# Side-chain chemistry at a minibinder interface with FliT

The site on FliT, a flagellar protein from Burkholderiaceae, is a helical surface crowded with carboxylates and interrupted by small nonpolar patches and an arginine. Charged groups are well solvated in water, so a binder that covers them must repay the cost of displacing that water.

The target sequence, possibly one domain of the protein, is: MTWTDDQLADYETALETIGNVIAIASRDITEEREKSRPDVRRIDELLELQKRLSGERRSLRIDDDAAVQKAIAAYGQIVRSSELAR

The starting design is a 92-residue helical minibinder: SDREIIDEFVEEFERALAEVERRLADPAEHRRAGTGAFISLQAARAVRRRLARGATASYLRAVIRKLRKNNPGSDLYAGVISVLERLARRLE

Predicted complex (target, then binder):
Amino acid sequence: MTWTDDQLADYETALETIGNVIAIASRDITEEREKSRPDVRRIDELLELQKRLSGERRSLRIDDDAAVQKAIAAYGQIVRSSELAR
Amino acid sequence: SDREIIDEFVEEFERALAEVERRLADPAEHRRAGTGAFISLQAARAVRRRLARGATASYLRAVIRKLRKNNPGSDLYAGVISVLERLARRLE
């Protein structure tokens, strides 16, 4: 099985993007826990999201171009929206 | 060695990337930036991680092509591209 540097670049971009969504969730969990009345359901949902994303990041294959491009597109908008809110 | 060459560029790359992040933090710049700029931000962050493990000229040139393709008519990534072009030349 051989792959190109174009595939490698996209694959590593996808991994970075997933990692950034995980980091955004960690920030949101920390901020929620610091409130006087934290929303426990929201924290649990964010923790579950991190678990799913960590699994996706571990299982993503460089030669699965459809999955790589989908991750870049789907999670890229989440990162963009988070950068605007800051 | 390739490691030593890459290490010469790490600080300059970090400064170029930080400038992109500073510009995107400005609301006016953020509104003008398209999805391509944010995909490119993730690609540039991935390069930072790749440099720690070793990069080839061919990989860096692939990233440069994607940065240009995703940011037509924009100088947002010009600094990052400049650093990567010089590094790629040193590694060939």

All structures, and every gain or loss of binding, are computational predictions that no measurement has confirmed.

The binder's third and fourth helices lie along FliT from D5 to N20, while its second helix and the start of its third meet FliT around R80. Each round alters the best design so far, called the reference. Changed residues always belong to the binder, and the partners they contact belong to FliT.

## Round 1: Q42→F/R45→H/A46→T/R65→K

On the third helix, Q42 rests against FliT's E16 and T17 and hydrogen-bonds to N20, R45 touches E16, and A46 touches E12. R65, on the fourth, forms a salt bridge with D6. Together the changes are predicted to weaken binding. F42 reaches V79 but cannot hydrogen-bond to N20, and K65 lets go of D6, while H45 and T46 keep their partners. The lost polar contacts may outweigh the added packing.

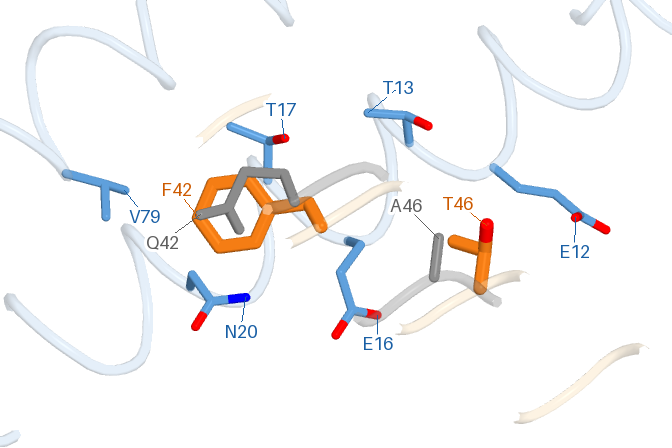
Q42→F and A46→T near FliT's E12, E16, N20 and V79, with old side chains gray, new ones orange and target residues blue. Only one of the repeated predictions is pictured each time, with dashes for its possible hydrogen bonds; some don't hold up in repeat predictions, and the text doesn't count them.

## Round 2: R53→K/Y59→V/A62→R/R65→K

R53 and R65 pair with the target's E12 and D6, respectively. On the fourth helix, Y59 covers D5, L8 and A9 and hydrogen-bonds to E12, while A62 sits against D5 and D6. The predicted loss is large, and the binder has no reliable placement. Removing the ring while crowding the alanine's position could spoil this helix's fit.

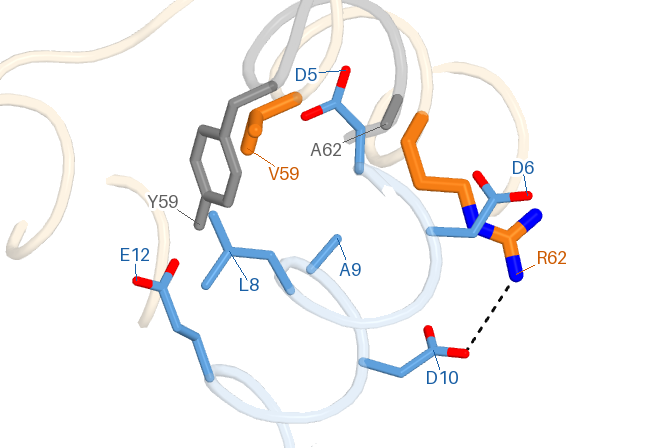
Y59→V and A62→R beside FliT's D5, D6, L8 and A9.

## Round 3: H30→I/I39→M/A46→I

H30, in the second helix, lies against the target's R80, E83 and L84 and hydrogen-bonds to the L84 backbone. I39 touches I72, and A46 touches E12. This combination is predicted to destabilize the complex greatly. I30 loses R80 and the hydrogen bond, whereas M39 keeps I72. I46 adds E16, but its neighbors Q42, A43 and R45 shed contacts, suggesting that its bulk lifts the third helix.

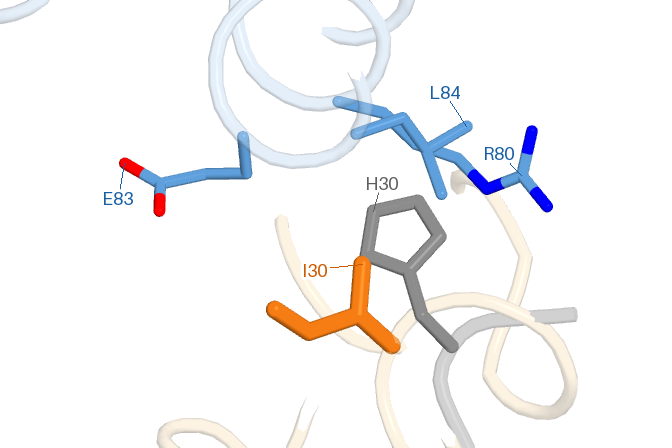
H30→I beside FliT's R80, E83 and L84.

## Round 4: R50→V/R53→F

Both arginines, late in the third helix, form salt bridges with the target's E12. Replacing them is predicted to be harmless, though no gain. V50 still touches E12, F53 has no lasting partner, and the binder's R49 gains a hydrogen bond to the E12 backbone. These salt bridges may contribute little, or new contacts may compensate. The reference stays the same.

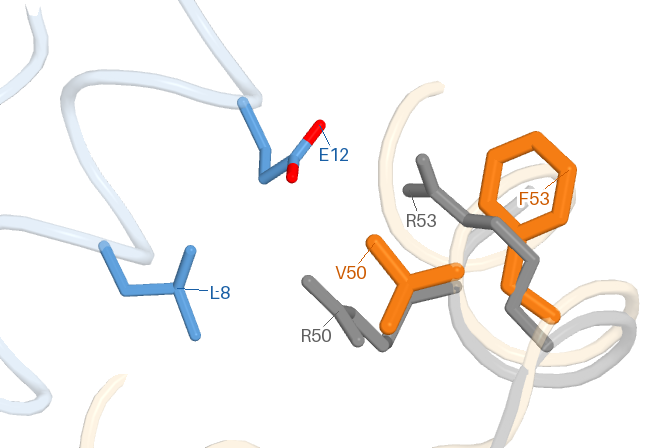
R50→V and R53→F near FliT's L8 and E12.

## Round 5: G34→N/A62→L

G34, in a loop, only grazes the target's R80, while A62 sits against D5 and D6. The pair is predicted to weaken binding sharply. Both new residues keep the same partners, but the binder's K66 stops packing against D6, A9 and D10. Leucine may wedge the fourth helix away, although losing a flexible glycine could also matter.

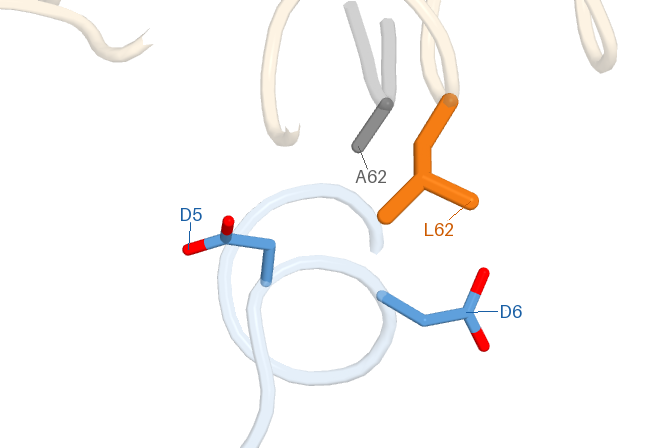
A62→L against FliT's D5 and D6.

## Round 6: R45→K/R49→E/R53→P/Y59→D

R45 touches the target's E16, R49 and R53 pair with E16 and E12 respectively, and Y59 spans D5, L8, A9 and E12. A large predicted loss follows, with no dependable bound arrangement. The new carboxylates probably repel this acidic face, and proline may distort the third helix.

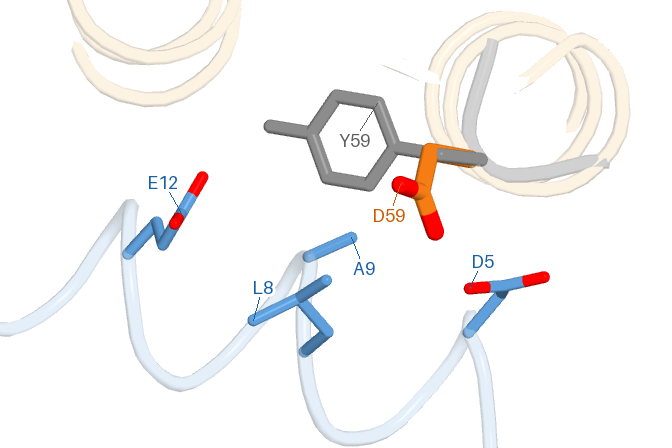
Y59→D near FliT's D5, L8, A9 and E12, with the variant laid onto the reference pose.

## Round 7: Q42→R/S58→V/V63→G/R65→L

Q42 hydrogen-bonds to the target's N20 and S58 to D5, while V63 skims A9 and R65 pairs with D6. These changes are predicted to be very harmful, leaving the binder's position uncertain. Valine and leucine cannot reproduce the polar contacts they replace, and glycine may loosen the fourth helix, but the individual effects cannot be separated.

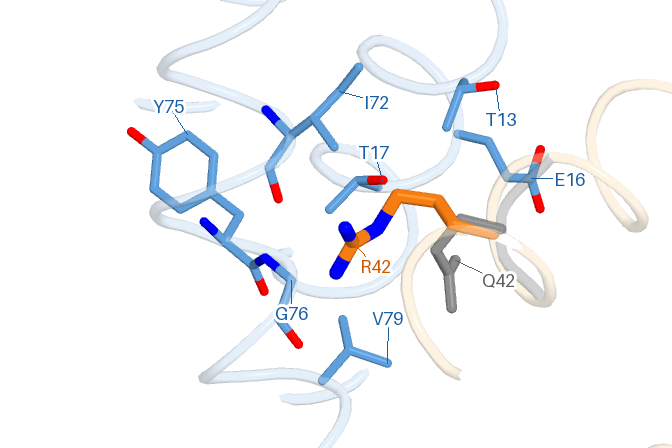
Q42→R among FliT's T13, E16, T17 and V79, with the variant superimposed on the reference pose.

## Round 8: H30→Y/T56→F

H30 contacts the target's R80, E83 and L84, and the loop residue T56 just brushes D5. Predicted binding is essentially unchanged, so neither change is kept. Y30 retains R80 and L84, and F56 finds L8. Elsewhere, Y59 loses its hydrogen bond to E12 and K66 its salt bridge to D6, which may cancel the new packing.

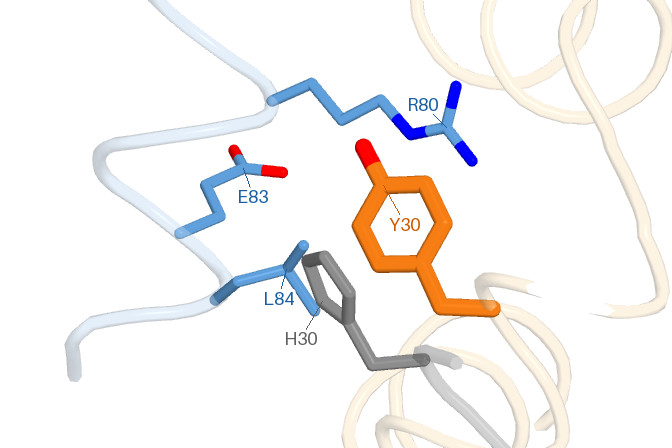
H30→Y beside FliT's R80, E83 and L84.

## Round 9: R45→K/Y59→R/V63→Y/K66→A

R45 touches the target's E16, Y59 covers the patch around L8, V63 skims A9, and K66 bridges D6 and D10. The set is predicted to destabilize the complex. The binder docks differently, with R59 pairing with D5, Y63 hydrogen-bonding to E16, A66 touching only A9 and K45 disengaged. The new contacts apparently fail to replace the original ring packing and lysine salt bridges.

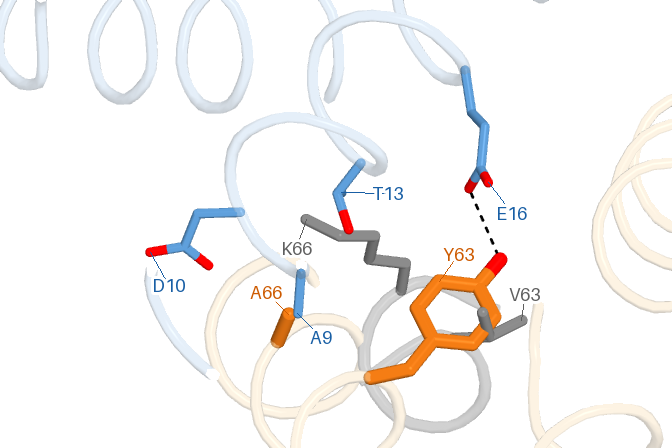
K66→A and V63→Y near FliT's A9, D10 and E16, with the old binder laid onto the new pose.

## Round 10: H30→E/F38→E/A46→L/S58→N

H30 and the third helix's F38 both lie against the target's R80 and E83. A46 touches E12, and S58 hydrogen-bonds to D5. The result is a large predicted loss, without a trustworthy docking geometry. Glutamate might attract R80, but it also faces E83 and sacrifices ring packing. Leucine at position 46 may add crowding.

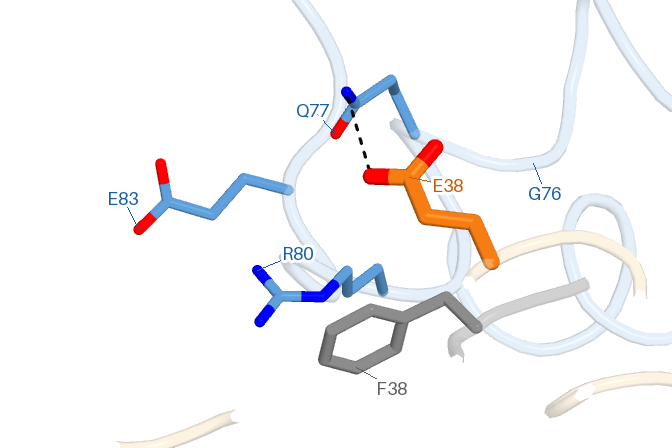
F38→E near FliT's G76, Q77, R80 and E83.

## Round 11: G34→W/K66→Y

G34 grazes the target's R80, while K66 lies across A9 and pairs with D6 and D10. The aromatic replacements are predicted to be harmful. W34 finds no stable partner, and Y66 scarcely reaches D10. Losing the positive charge between the aspartates is the likeliest cause, though the loop change may contribute.

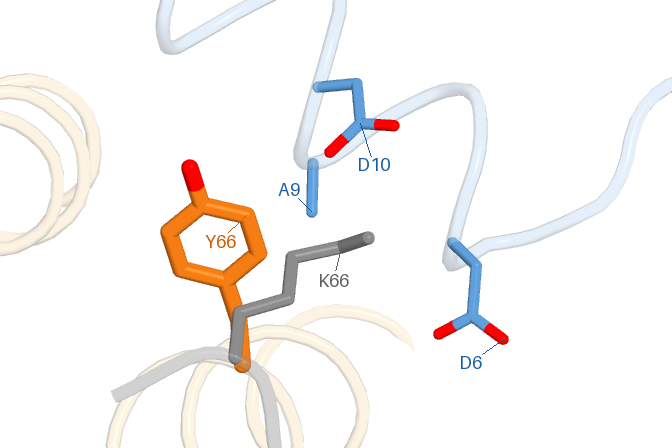
K66→Y beside FliT's D6, A9 and D10.

## Round 12: F38→K/A43→V/Y59→F

F38 rests on the target's R80 and E83, A43 on T13, and Y59 on D5, L8 and A9, with its hydroxyl bonded to E12. The changes are predicted to weaken binding. K38 keeps only R80, a like charge, V43 hardly meets T13, and F59 retains just L8 and A9. The binder's A33 and I39 also lose their partners, suggesting a general loosening.

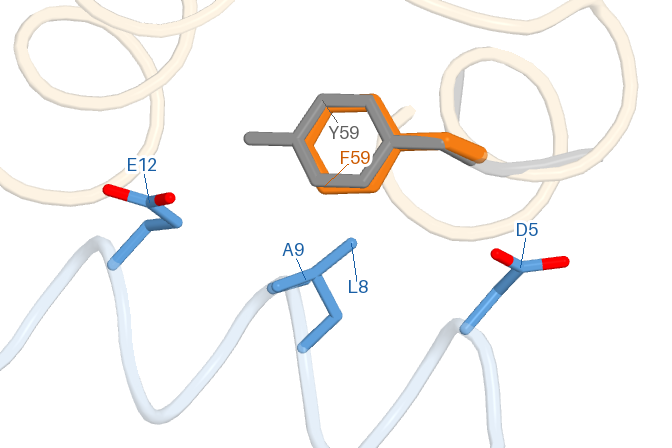
Y59→F among FliT's D5, L8, A9 and E12.

## Round 13: A33→I/A46→L/A62→K

The backbone of loop residue A33 hydrogen-bonds to the target's R80, while A46 touches E12 and A62 touches D5 and D6. Enlarging these alanines is predicted to destabilize the complex severely, and no credible pose emerges. As in earlier combinations, positions 46 and 62 may lack room, even for a lysine whose charge suits the nearby aspartates.

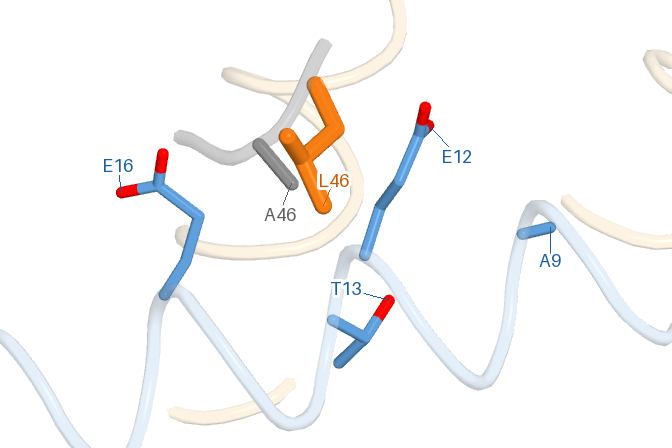
A46→L near FliT's A9, E12, T13 and E16.

## Round 14: T35→D/N70→R

T35, early in the third helix, makes only glancing contact with the target's Q77 and R80. N70, on the fourth, has no regular partner. The pair is predicted to strengthen binding and enters the reference. D35 forms a salt bridge with R80 and R70 with D10, although Y59 loses its hydrogen bond to E12. Matching charges at underused positions probably explains the gain, but neither change is tested alone.

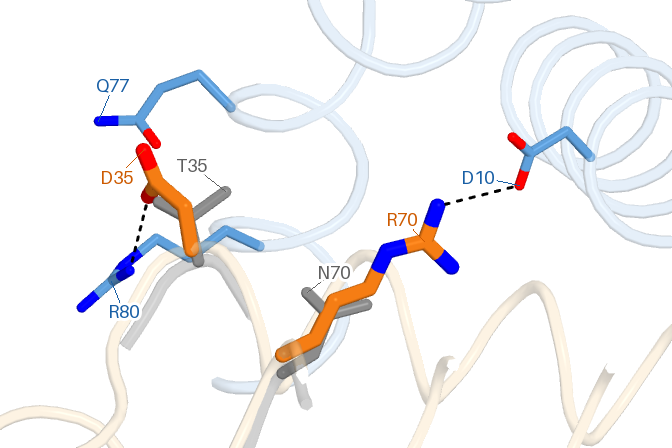
T35→D and N70→R with FliT's D10, Q77 and R80.

## Round 15: H30→R/Q42→M/A55→P/K66→R

In the new reference, H30 contacts the target's R80 and L84, and Q42 touches T17 and V79 and hydrogen-bonds to N20. Loop residue A55 has no steady partner, while K66 lies over D6, A9 and D10 but pairs only with D10. The outcome is a predicted gain, and all four changes are carried forward.

M42 packs along E16, T17, N20 and V79. R66 pairs with both D6 and D10 and hydrogen-bonds to the D6 backbone. R30 bonds to the R80 backbone, P55 stays unengaged, and Y59 regains E12. Flexible methionine plausibly fits the partly nonpolar patch, while arginine's broad guanidinium group may span the aspartates better than lysine does.

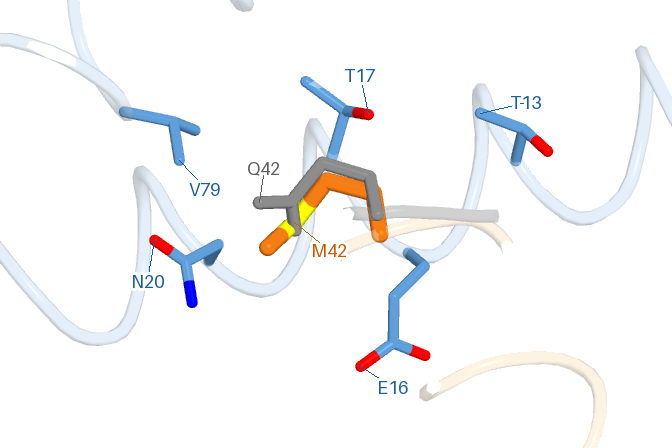
Q42→M among FliT's E16, T17, N20 and V79.

## Round 16: A43→R/S58→H/R66→F

A43 touches the target's T13, S58 hydrogen-bonds to D5, and R66 holds D6 and D10. This set is predicted to be harmful. R43 gains a salt bridge to D10 and a hydrogen bond to T13, but F66 disengages, H58 merely touches D5, and the binder's R70 loses D10. The new arginine seems a poor substitute for the disrupted network.

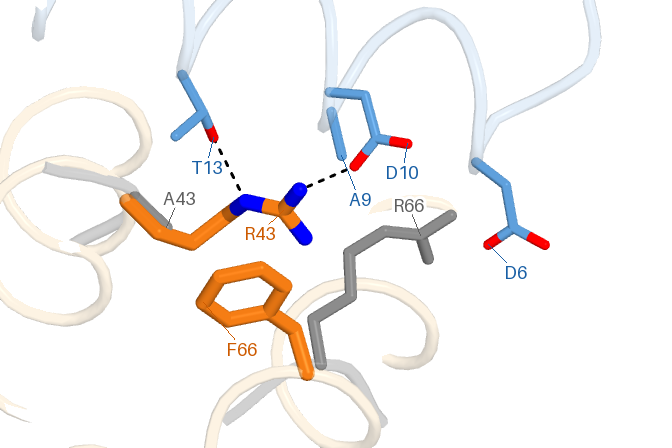
A43→R and R66→F near FliT's D6, A9, D10 and T13.

## Round 17: M42→Q/R66→K

M42 covers the target's E16, T17, N20 and V79, and R66 bridges D6 and D10. Restoring the starting residues brings a predicted loss. Q42 recovers the hydrogen bond to N20 but packs only against T17, and K66 has no salt bridge to D6. Because R30 and P55 remain, the comparison supports the value of M42 and R66 as a pair, without separating them.

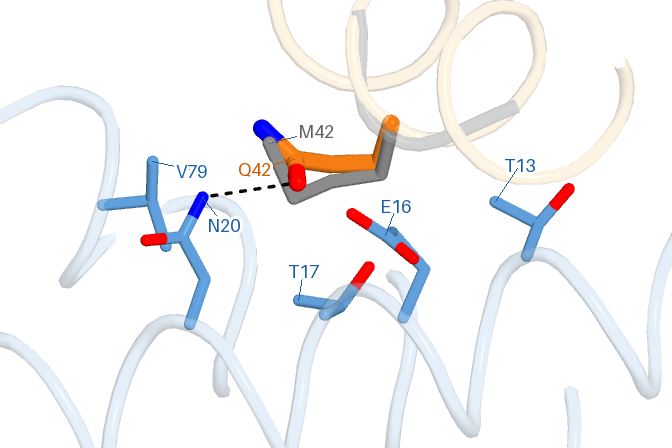
M42→Q among FliT's E16, T17, N20 and V79.

## Round 18: F9→Y/F38→Y/K69→R

F38 now touches only the target's R80, while F9 in the first helix and K69 in the fourth make no persistent contact. These conservative changes are predicted to stabilize the complex and are retained. Y38 spreads across V79, R80 and E83, whereas Y9 and R69 remain without partners. Wider packing at position 38 is the most visible explanation, though indirect effects of the others are possible.

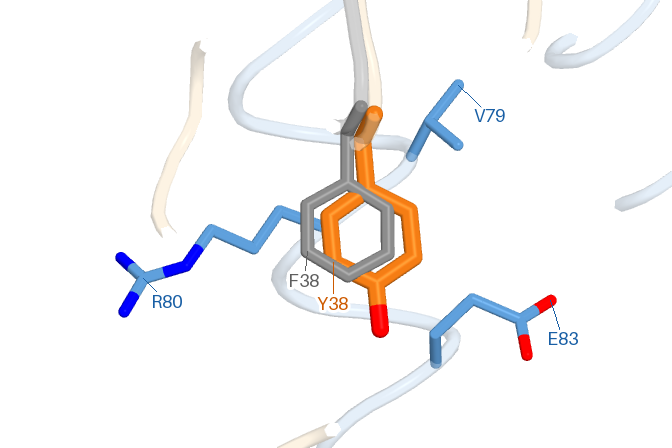
F38→Y against FliT's V79, R80 and E83.

## The accumulated changes

The best design is that of round 18, which carries F9→Y/H30→R/T35→D/F38→Y/Q42→M/A55→P/K66→R/K69→R/N70→R. It shows a large predicted gain over the start, and its interface is modelled with confidence.

Its sequence is: SDREIIDEYVEEFERALAEVERRLADPAERRRAGDGAYISLMAARAVRRRLARGPTASYLRAVIRRLRRRNPGSDLYAGVISVLERLARRLE

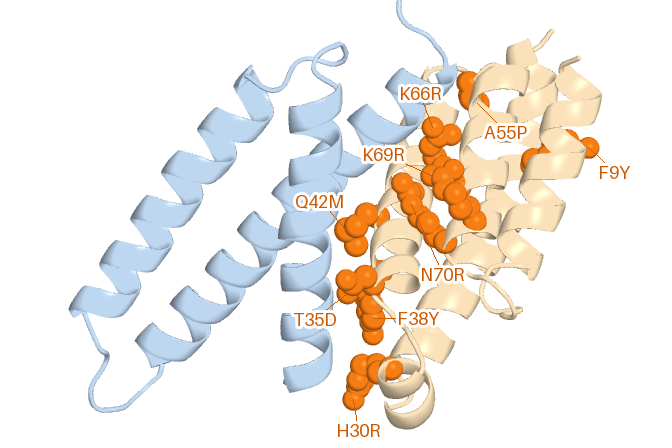
The final complex, with FliT pale blue, the binder pale orange and side chains that differ from the start as orange spheres.

## What FliT wants from a binder

Along FliT's acidic helix, the predictions favor long, positive side chains: binder R65, R66 and R70 at the target's D6 and D10, with R49 facing E16. Salt bridges are not all equally valuable, since those from R50 and R53 to E12 can be removed together with little predicted effect. The favored designs also keep Y59, whose ring covers L8 and A9 while its hydroxyl can reach E12, and S58, a small hydrogen-bonding partner for D5.

Toward the other end of the site, the predictions favor a flexible nonpolar methionine at binder position 42 between the target's T17 and V79, tyrosine at 38 across R80 and E83, and aspartate at 35 paired with R80. Position 30 appears more permissive, accommodating histidine, tyrosine or arginine.

They disfavor combinations that enlarge the binder's alanines at 43, 46 and 62, remove the rings at 38 or 59, neutralize position 66, or point carboxylates at the acidic helix. These preferences are inferred from grouped changes, but together they favor keeping small residues where the helices approach closely and adding complementary charge where a side chain has room to reach.